Mutating a nanobody against a DUF4145 domain-containing protein

The target is a DUF4145 domain-containing protein from Pseudomonadota.

Target sequence: MATIVAGCPRCSVERMTFDIAAFHLIFVEHRWQHHYEAYSICRKCNSGTIFAIKNKADRRTEDVNENISRISYDITELFDMKGYVSLKNVGCVKPPEFLPPPIRSAFDEGAKCISAGCWNAAATMFRMALDLATRPLLPPEGTTGINRRTRRDLGMRLPWLFDHGKLPEALRELSAAIHQDGNDGAHQGTLTKADALDLLDFTEALLTRLFTEPERLRLAAERRATRRAAE

Starting nanobody: QVQLQESGGGLVQPGGSLRLSCAASGRLYGFDTMSWFRQAPGKEREFVATAVSILGNTFYADSVQGRFTVSRDNAKNTVYLQMNSLKPEDTAVYYCAIRDLTDSFEWYDYWGQGTQVTVSS

Structure prediction before any mutation:
């Protein structure tokens, strides 16, 4: 059986060896990154924990993914630990599907802050998610027609992207949740619940249009093509 | 490790056309930009065009706007540069570049070897 080293959430021992009793593939991201839930047994307390793990961009993981049930060595350095299955995350707003991991991570932190009533912290995390998602939509550094403040400041970047047709126009009205001069309440600590929820709405809508909808359409087209080949 | 292979360069007469391709092999995280740059002898490398992995967004340098078209096939991790109405000043080595966002919030840049485009009578 494969082993993985992690902190045990049941007995609190750090750097504990777990025997992985079962792997369950949940989905494949980026066409190469396998996400597993791994039922794992702590060698000290003998309790089971379900770890969420994903393979690193390491060629050695090709052999692991193909032969995962036959492995009897430590795979800790080949996988990123996402955490373990827990009831703590039940009831949080769920992120849009198919987000890039750093964007998903920022969104998930924002959602936890919403659930805890931490409006300014939530807004900070949603602005981070939007920043990561929109930077690649800009032309490369050194391109004429866009200044450094517009590249750096989300409040300046979004109007520029809408004005140049780089974001769907339907989202422009919701983008008012981001103040153009960057002087929103998150920096000053004065955001209300309504302000944070408006920002959540915009963030969710934008990420859905950028990542979720295109991937859903691609997958639907693949299912149709597979069905026709089988006919 | 991502490796890039350009193709399609060559010699062409002024007013002619060429189509460059760049295929990426290896593991990309899927949120990236694929760009073309060029460098003439004795000059700095300059931006030509970019295709973003999402929304079909593209960008062009002013010097090529209206003449060049960048496109990509995400399923093949391949970017193309259709070059029309070529001029002698388009003569350069053309480089493919990818900037990919990793799980650790870092942007990784990958560069190809380059392909020569010569526009001459």
């Amino acid at each position: 059986m494969a082993t993985i080293v992690a902190g045990c959430p049941r007995c609190s021992v750090e750097r504990m060896t777990f025997d992985i009793a079962a792997f369950h593939l949940i989905f494949v991201e980026h066409r190469w990154q396998h996400h597993y839930e791994a039922y794992s047994i702590c060698r000290k307390c003998n309790s089971g924990t379900i770890f969420a793990i994903k393979n690193k961009a390491d060629r050695r993981t090709e052999d692991v993914n193909e032969n995962i049930s036959r492995i009897s060595y430590d795979i800790t350095e080949l996988f990123d630990m996402k955490g373990y299955v827990s009831l703590k995350n039940v009831g949080c707003v769920k992120p849009p599907e198919f987000l890039p991991p750093p964007i998903r991570s920022a969104f998930d932190e924002g959602a936890k802050c919403i659930s805890a009533g931490c409006w300014n912290a939530a807004a900070t995390m949603f602005r981070m998610a939007l920043d990561l998602a929109t930077r690649p939509l800009l032309p490369p550094e050194g391109t004429t027609g866009i200044n450094r403040r517009t590249r750096r400041d989300l409040g300046m970047r979004l109007p520029w992207l809408f004005d140049h047709g780089k974001l769907p126009e339907a989202l422009r009205e919701l983008s008012a949740a981001i103040h153009q001069d960057g002087n929103d309440g998150a920096h000053q600590g004065t955001l209300t619940k309504a302000d944070a929820l408006d920002l959540l709405d915009f963030t969710e809508a934008l990420l859905t249009r950028l990542f979720t909808e295109p991937e859903r359409l691609r997958l639907a087209a693949e299912r149709r093509a597979t069905r026709r080949a089988a006919e | 490790q991502v490796q890039l292979q350009e193709s399609g360069g060559g010699l062409v007469q002024p007013g002619g056309s060429l189509r460059l391709s760049c295929a990426a092999s290896g593991r990309l995280y899927g949120f990236d930009t694929m760009s073309w740059f060029r460098q003439a002898p004795g000059k700095e490398r300059e931006f030509v065009a970019t295709a973003v992995s999402i929304l079909g967004n593209t960008f062009y340098a002013d010097s090529v706007q209206g003449r060049f078209t960048v496109s990509r096939d995400n399923a093949k991790n391949t970017v193309y540069l259709q070059m029309n109405s070529l001029k002698p000043e388009d003569t350069a080595v053309y480089y493919c570049a990818i900037r990919d966002l990793t799980d650790s919030f870092e942007w990784y840049d990958y560069w190809g070897q380059g392909t020569q485009v010569t526009v001459s009578s």

All structures and binding effects described here come from computational prediction, and none has been measured.

1. The first variant is Y29I+L55F+N57D. In the nanobody, Y29 of CDR1 has no steady partner, while in CDR2, L55 rests on target L137 and L210 and N57 hydrogen-bonds to the backbone of target K166. Predicted affinity is about the same, so the starting nanobody remains the working design. The pose shifts, and F55 also reaches target P136 and F211, but D57 loses the hydrogen bond. The gains and losses may cancel.

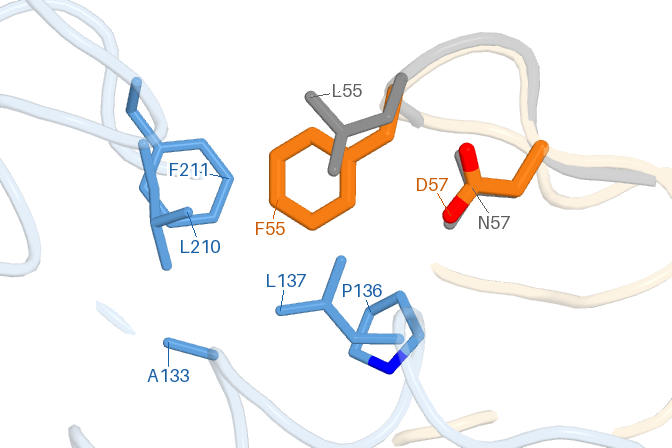
L55F+N57D near target P136, L137, L210 and F211, with the old binder overlaid on the new pose, old side chains gray, new ones orange and target residues blue. Throughout, dashed lines are the polar contacts of just the one model drawn; only those that persist from model to model count as bonds in the text.

2. F105P+W107F changes two aromatic residues in CDR3: F105 lies against target P102 and L132, and W107 against target P136. The variant is predicted to bind better and becomes the working design. Neither new residue holds a steady contact, but binder L55 gains target L167 and P168, and binder N57 gains target L137. A less bulky CDR3 may let CDR2 settle more closely, though neither mutation can be credited alone.

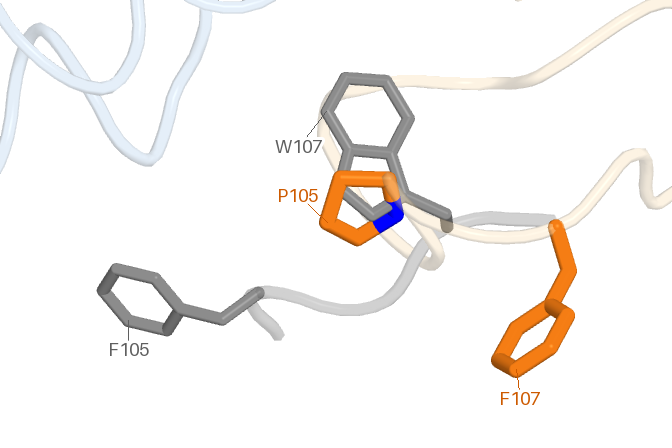
F105P+W107F, with the old binder overlaid on the new pose and no target residue near enough to draw.

3. L28I+F31Y alters CDR1. The L28 backbone hydrogen-bonds to target W32, and F31 sits in a nonpolar pocket formed by target P100, I103, L132, A133, P136 and F211. Predicted affinity is much lower, and the variant is dropped. Y31 keeps most of the pocket and hydrogen-bonds to the backbone of target L132, but I28 loses hold of the target, and binder Y29, L55 and N57 each lose a contact. These scattered losses may outweigh the new bond.

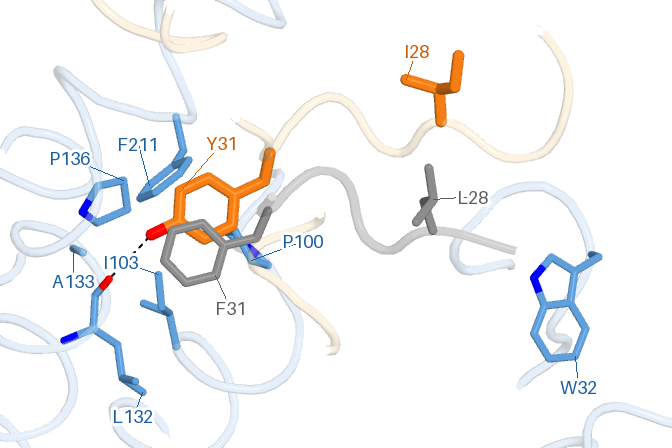
L28I+F31Y with target W32, P100, I103, L132, P136 and F211.

4. F31Y+N57Y places tyrosines in both CDR1 and CDR2. Binder F31 fills the nonpolar pocket, while N57 touches target L137 and bonds to the backbone of target K166. This is a far poorer predicted binder than the working design. No reliable pose emerges, so contacts cannot explain the loss or assign it to either tyrosine.

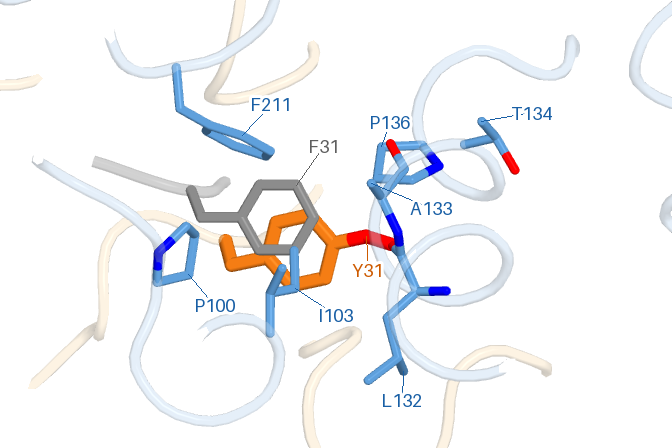
F31Y among target P100, I103, L132, A133, P136 and F211.

5. Y29Q+V52D makes two positions more polar. In the working design, Y29 lies against target H30, W32 and P101, with its backbone bonded to H30, and V52 touches target P136. The pair is predicted to impair binding severely and is set aside. The new pose is uncertain. Removing an aromatic face and putting a charge beside a nonpolar proline are both plausible costs.

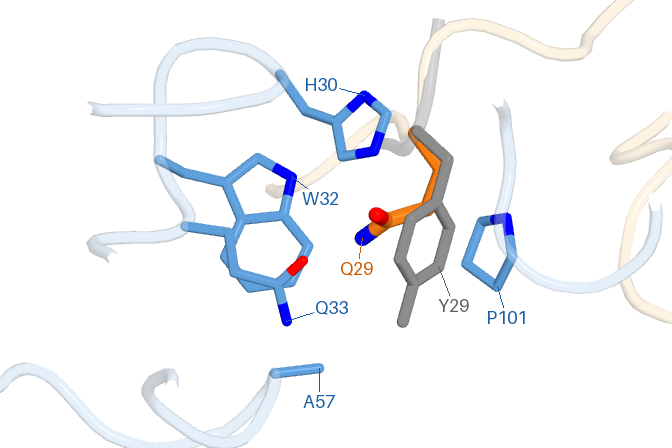
Y29Q near target H30, W32 and P101, with the variant overlaid on the earlier design's pose.

6. F31P+L55G replaces the ring in the target's pocket along with the leucine that spans target L137, L167, P168 and L210. The variant is predicted to bind much worse and is discarded. It cannot be placed on the target with confidence. Both mutations remove hydrophobic surface, and they may also reshape their loops, since proline restricts a backbone and glycine loosens it.

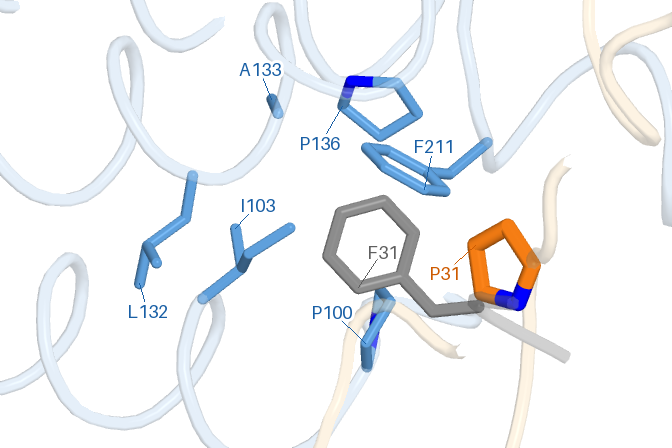
F31P with target P100, I103, L132, A133, P136 and F211.

7. T33S+L55V trims a carbon from each of two side chains. T33 only grazes target P136, whereas L55 covers the patch around target L137 and L210. Predicted affinity is far lower, so the working design stands. With no dependable pose, the reason is a guess: the shorter, beta-branched valine may not reach across the patch, although the serine could also contribute.

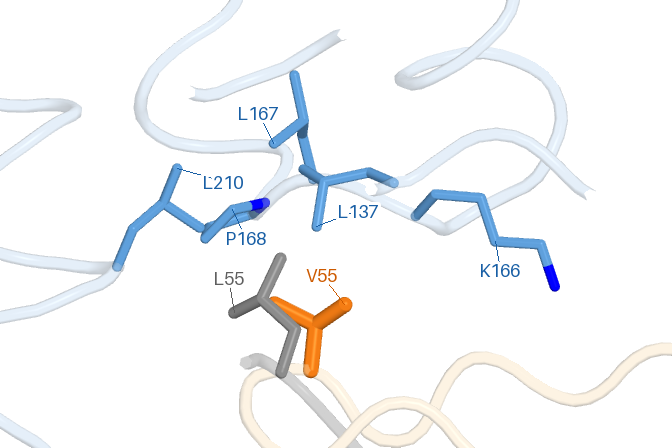
L55V beside target L137, L167, P168 and L210.

8. In L55G+N57F, both mutations fall in CDR2, where L55 and N57 share target L137 and N57 bonds to the backbone of target K166. The result is a much poorer predicted binder, and it is not kept. Its binding geometry is unresolved. A ring at binder position 57 presumably cannot make up for removing the whole side chain at 55.

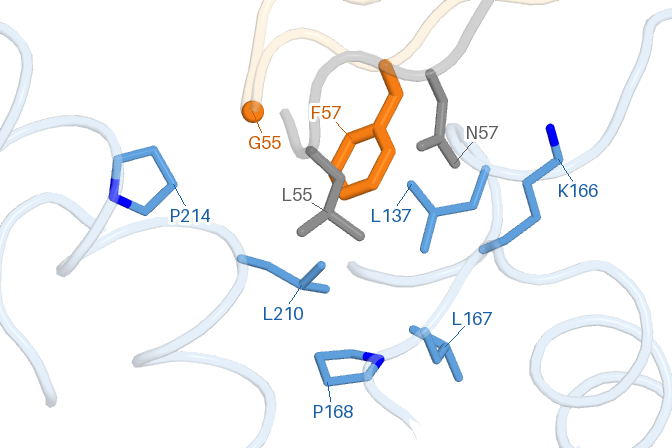
L55G+N57F near target L137, K166, L167, P168 and L210.

9. V52L+L55F+T102V adds nonpolar surface to CDR2 and CDR3. Beforehand, V52 meets target P136, L55 the patch around target L137, and T102 target P102. Together the mutations are predicted to impair binding greatly, and none is carried forward. L52 moves to target L137, F55 retains only target P168 and L210, and V102 just brushes target P100. The two enlarged CDR2 residues may compete for space, as binder N57 also loses target L137.

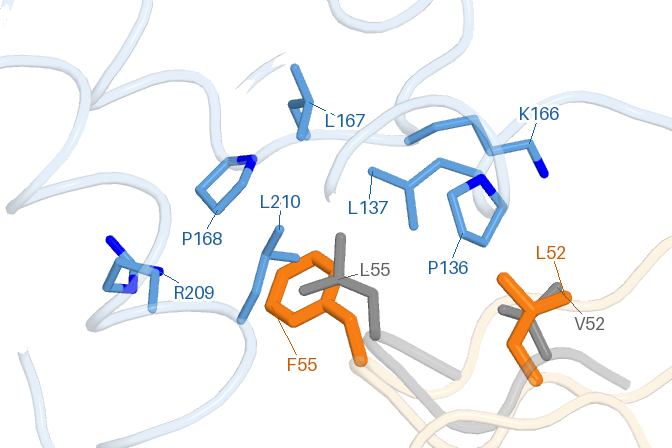
V52L+L55F with target P136, L137, P168 and L210.

10. F31Y+T33S+T102G adds a hydroxyl to the ring in the pocket and shrinks two threonines, T33 at the edge of target P136 and T102 against target P102. Predicted affinity is much lower, leaving the working design in place. In a shifted pose, Y31 holds only target P100, P136 and F211, S33 has no steady partner, and G102 scarcely reaches target P102. Poorer seating in the pocket is a possible cause.

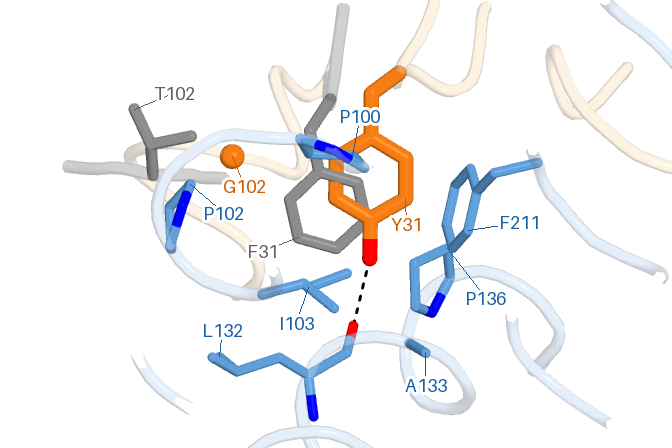
F31Y+T102G near target P100, P102, I103, P136 and F211.

11. F31Y+L55F enlarges the binder residues that occupy the pocket and the patch around target L137. This variant is predicted to bind far worse and is dropped. The pose shifts: Y31 bonds to the backbone of target L132, F55 trades target L167 and P168 for P136 and F211, and the CDR3 backbone bonds to target R135. Binder I54 and N57 both lose target L137, which suggests that added hydrogen bonds need not compensate for disturbed packing.

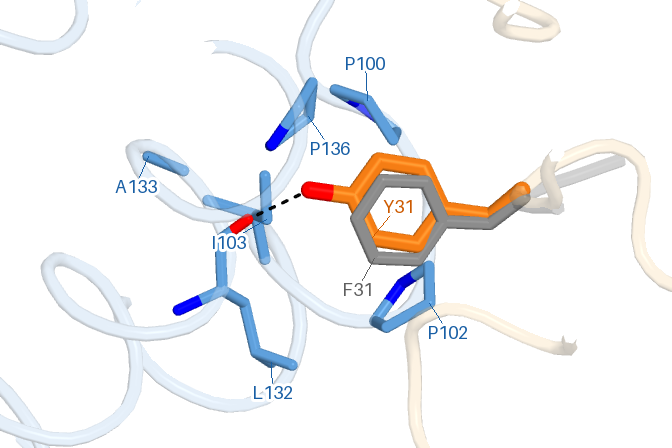
F31Y with target P100, I103, L132 and P136, the old binder overlaid on the new pose.

12. V52L+N57Y enlarges two CDR2 residues, V52 on target P136 and N57 at target L137 and K166. Predicted affinity is lower, and the working design is unchanged. Y57 preserves the bond to the backbone of target K166 and also lies against that residue. L52, however, makes only glancing contacts, and binder I54 and L55 both lose target L137. The leucine may fit poorly here, though it is not tested alone.

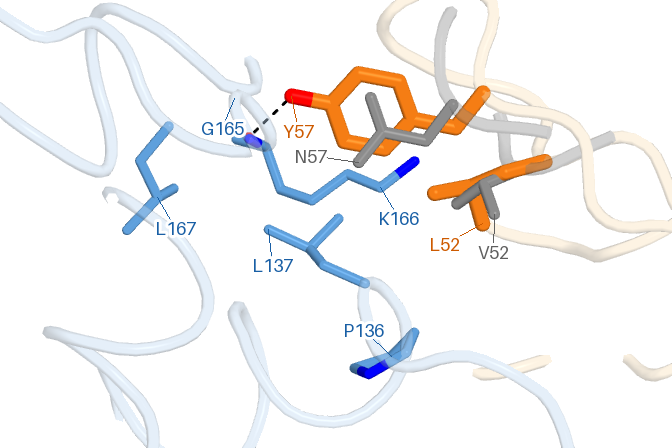
V52L+N57Y beside target P136, L137, K166 and L167.

13. Y29L+F31Y+N57Y involves three sites: Y29 lies on target H30, W32 and P101, F31 occupies the pocket, and N57 bonds to target K166. The combination is a far poorer predicted binder and is rejected. No trustworthy pose is available to explain why. As in variant 5, losing the ring at binder position 29 may play a part.

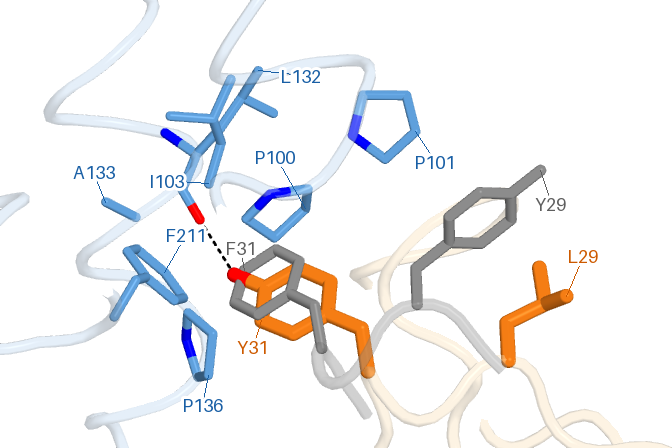
Y29L+F31Y near target P100, P101, I103, P136 and F211.

14. L28I+F31Y+P105G combines CDR1 and CDR3 mutations. L28 bonds through its backbone to target W32, F31 sits in the pocket, and P105 has no steady contact. The variant is predicted to improve binding and becomes the working design. Y31 now hydrogen-bonds to the backbone of target A133, while I28 skims target H30 and W32, and G105 skims target P102 and L132. Binder T33, T50 and T58 gain target P136, P140 and K166, respectively, although Y29 and L55 lose some packing. Only P105G separates this variant from variant 3, so glycine makes the difference in this background. Its flexibility may let the binder settle in a way that accommodates the tyrosine.

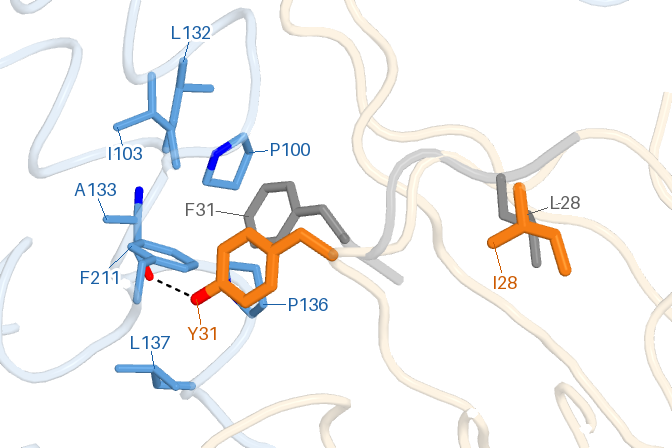
L28I+F31Y with target P100, I103, L132, A133, P136 and F211.

15. N57Y+D100Q changes N57, which bonds to the backbone of target K166, and D100 in CDR3, which has no steady partner. Predicted affinity is higher, and both mutations join the working design. Y57 keeps the hydrogen bond and adds packing against target L137 and K166. Q100 makes no lasting contact, while binder R27 gains hydrogen bonds to target T61 and the backbone of target D58. Tyrosine plausibly suits a site that offers both nonpolar surface and a backbone partner. Still, an indirect effect of Q100 cannot be excluded, and N57Y also appears in three poorer predicted binders.

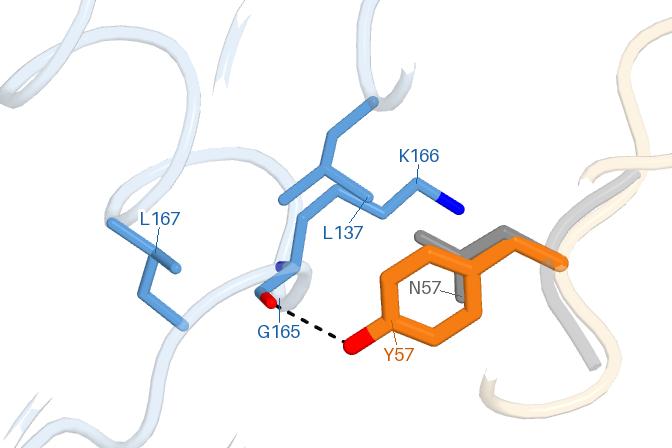
N57Y beside target L137, G165, K166 and L167.

16. Y29F+Y31A alters two CDR1 tyrosines. Y29 rests on target H30 and W32, and Y31 fills the pocket while bonding to target A133. The variant is predicted to bind much worse and is not adopted. A31 hardly reaches the pocket walls, F29 moves to target P101, and binder R27 loses its contacts with target W32, A57 and D58. The emptied pocket is a likely cause, though the mutation at 29 may share the blame.

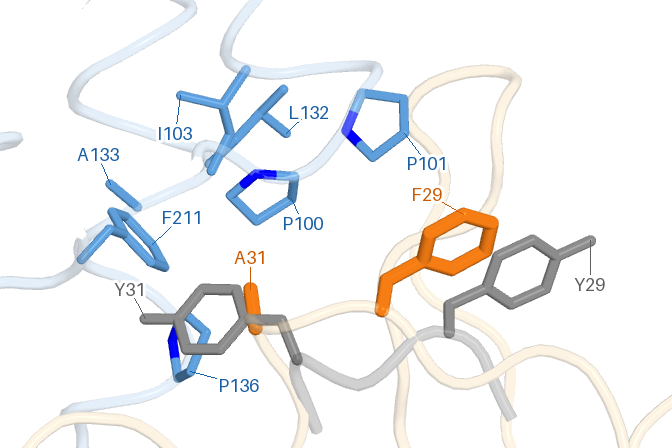
Y29F+Y31A with target P100, P101, I103, A133, P136 and F211.

The best design overall is variant 15, which carries L28I+F31Y+N57Y+D100Q+F105G+W107F relative to the start. It is predicted to bind far better than the starting nanobody, and its interface is modelled with confidence.

Final nanobody: QVQLQESGGGLVQPGGSLRLSCAASGRIYGYDTMSWFRQAPGKEREFVATAVSILGYTFYADSVQGRFTVSRDNAKNTVYLQMNSLKPEDTAVYYCAIRQLTDSGEFYDYWGQGTQVTVSS

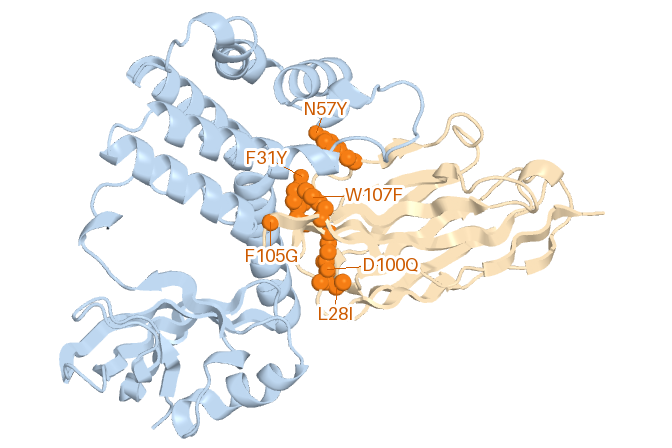
The final complex, with the target pale blue, the binder pale orange and side chains that differ from the start shown as orange spheres.

The predictions favor a binder that covers the target's proline- and leucine-rich surface and adds hydrogen bonds to its backbone. Binder position 31 calls for an aromatic ring in the pocket around target I103, P136 and F211. Phenylalanine serves, while tyrosine is favored only alongside G105. In CDR2, hydrophobic I54, L55 and F59 together cover target L137, L210 and their neighbors, and position 57 suits asparagine or, in the final background, tyrosine, either of which bonds to the backbone of target K166.

Around this core, binder R27 and Y29 engage the region of target W32. In CDR3, nonpolar L101 and F107 meet target L132, and D103 forms a salt bridge with target K54.

The predictions disfavor variants that shrink binder position 31 or 55, or that put leucine or aspartate at 52, and they show no gain in variants that replace Y29 or place phenylalanine at 55. Because the mutations come in groups, these preferences depend on context: the same CDR1 pair is predicted to impair or improve binding according to a single residue in CDR3.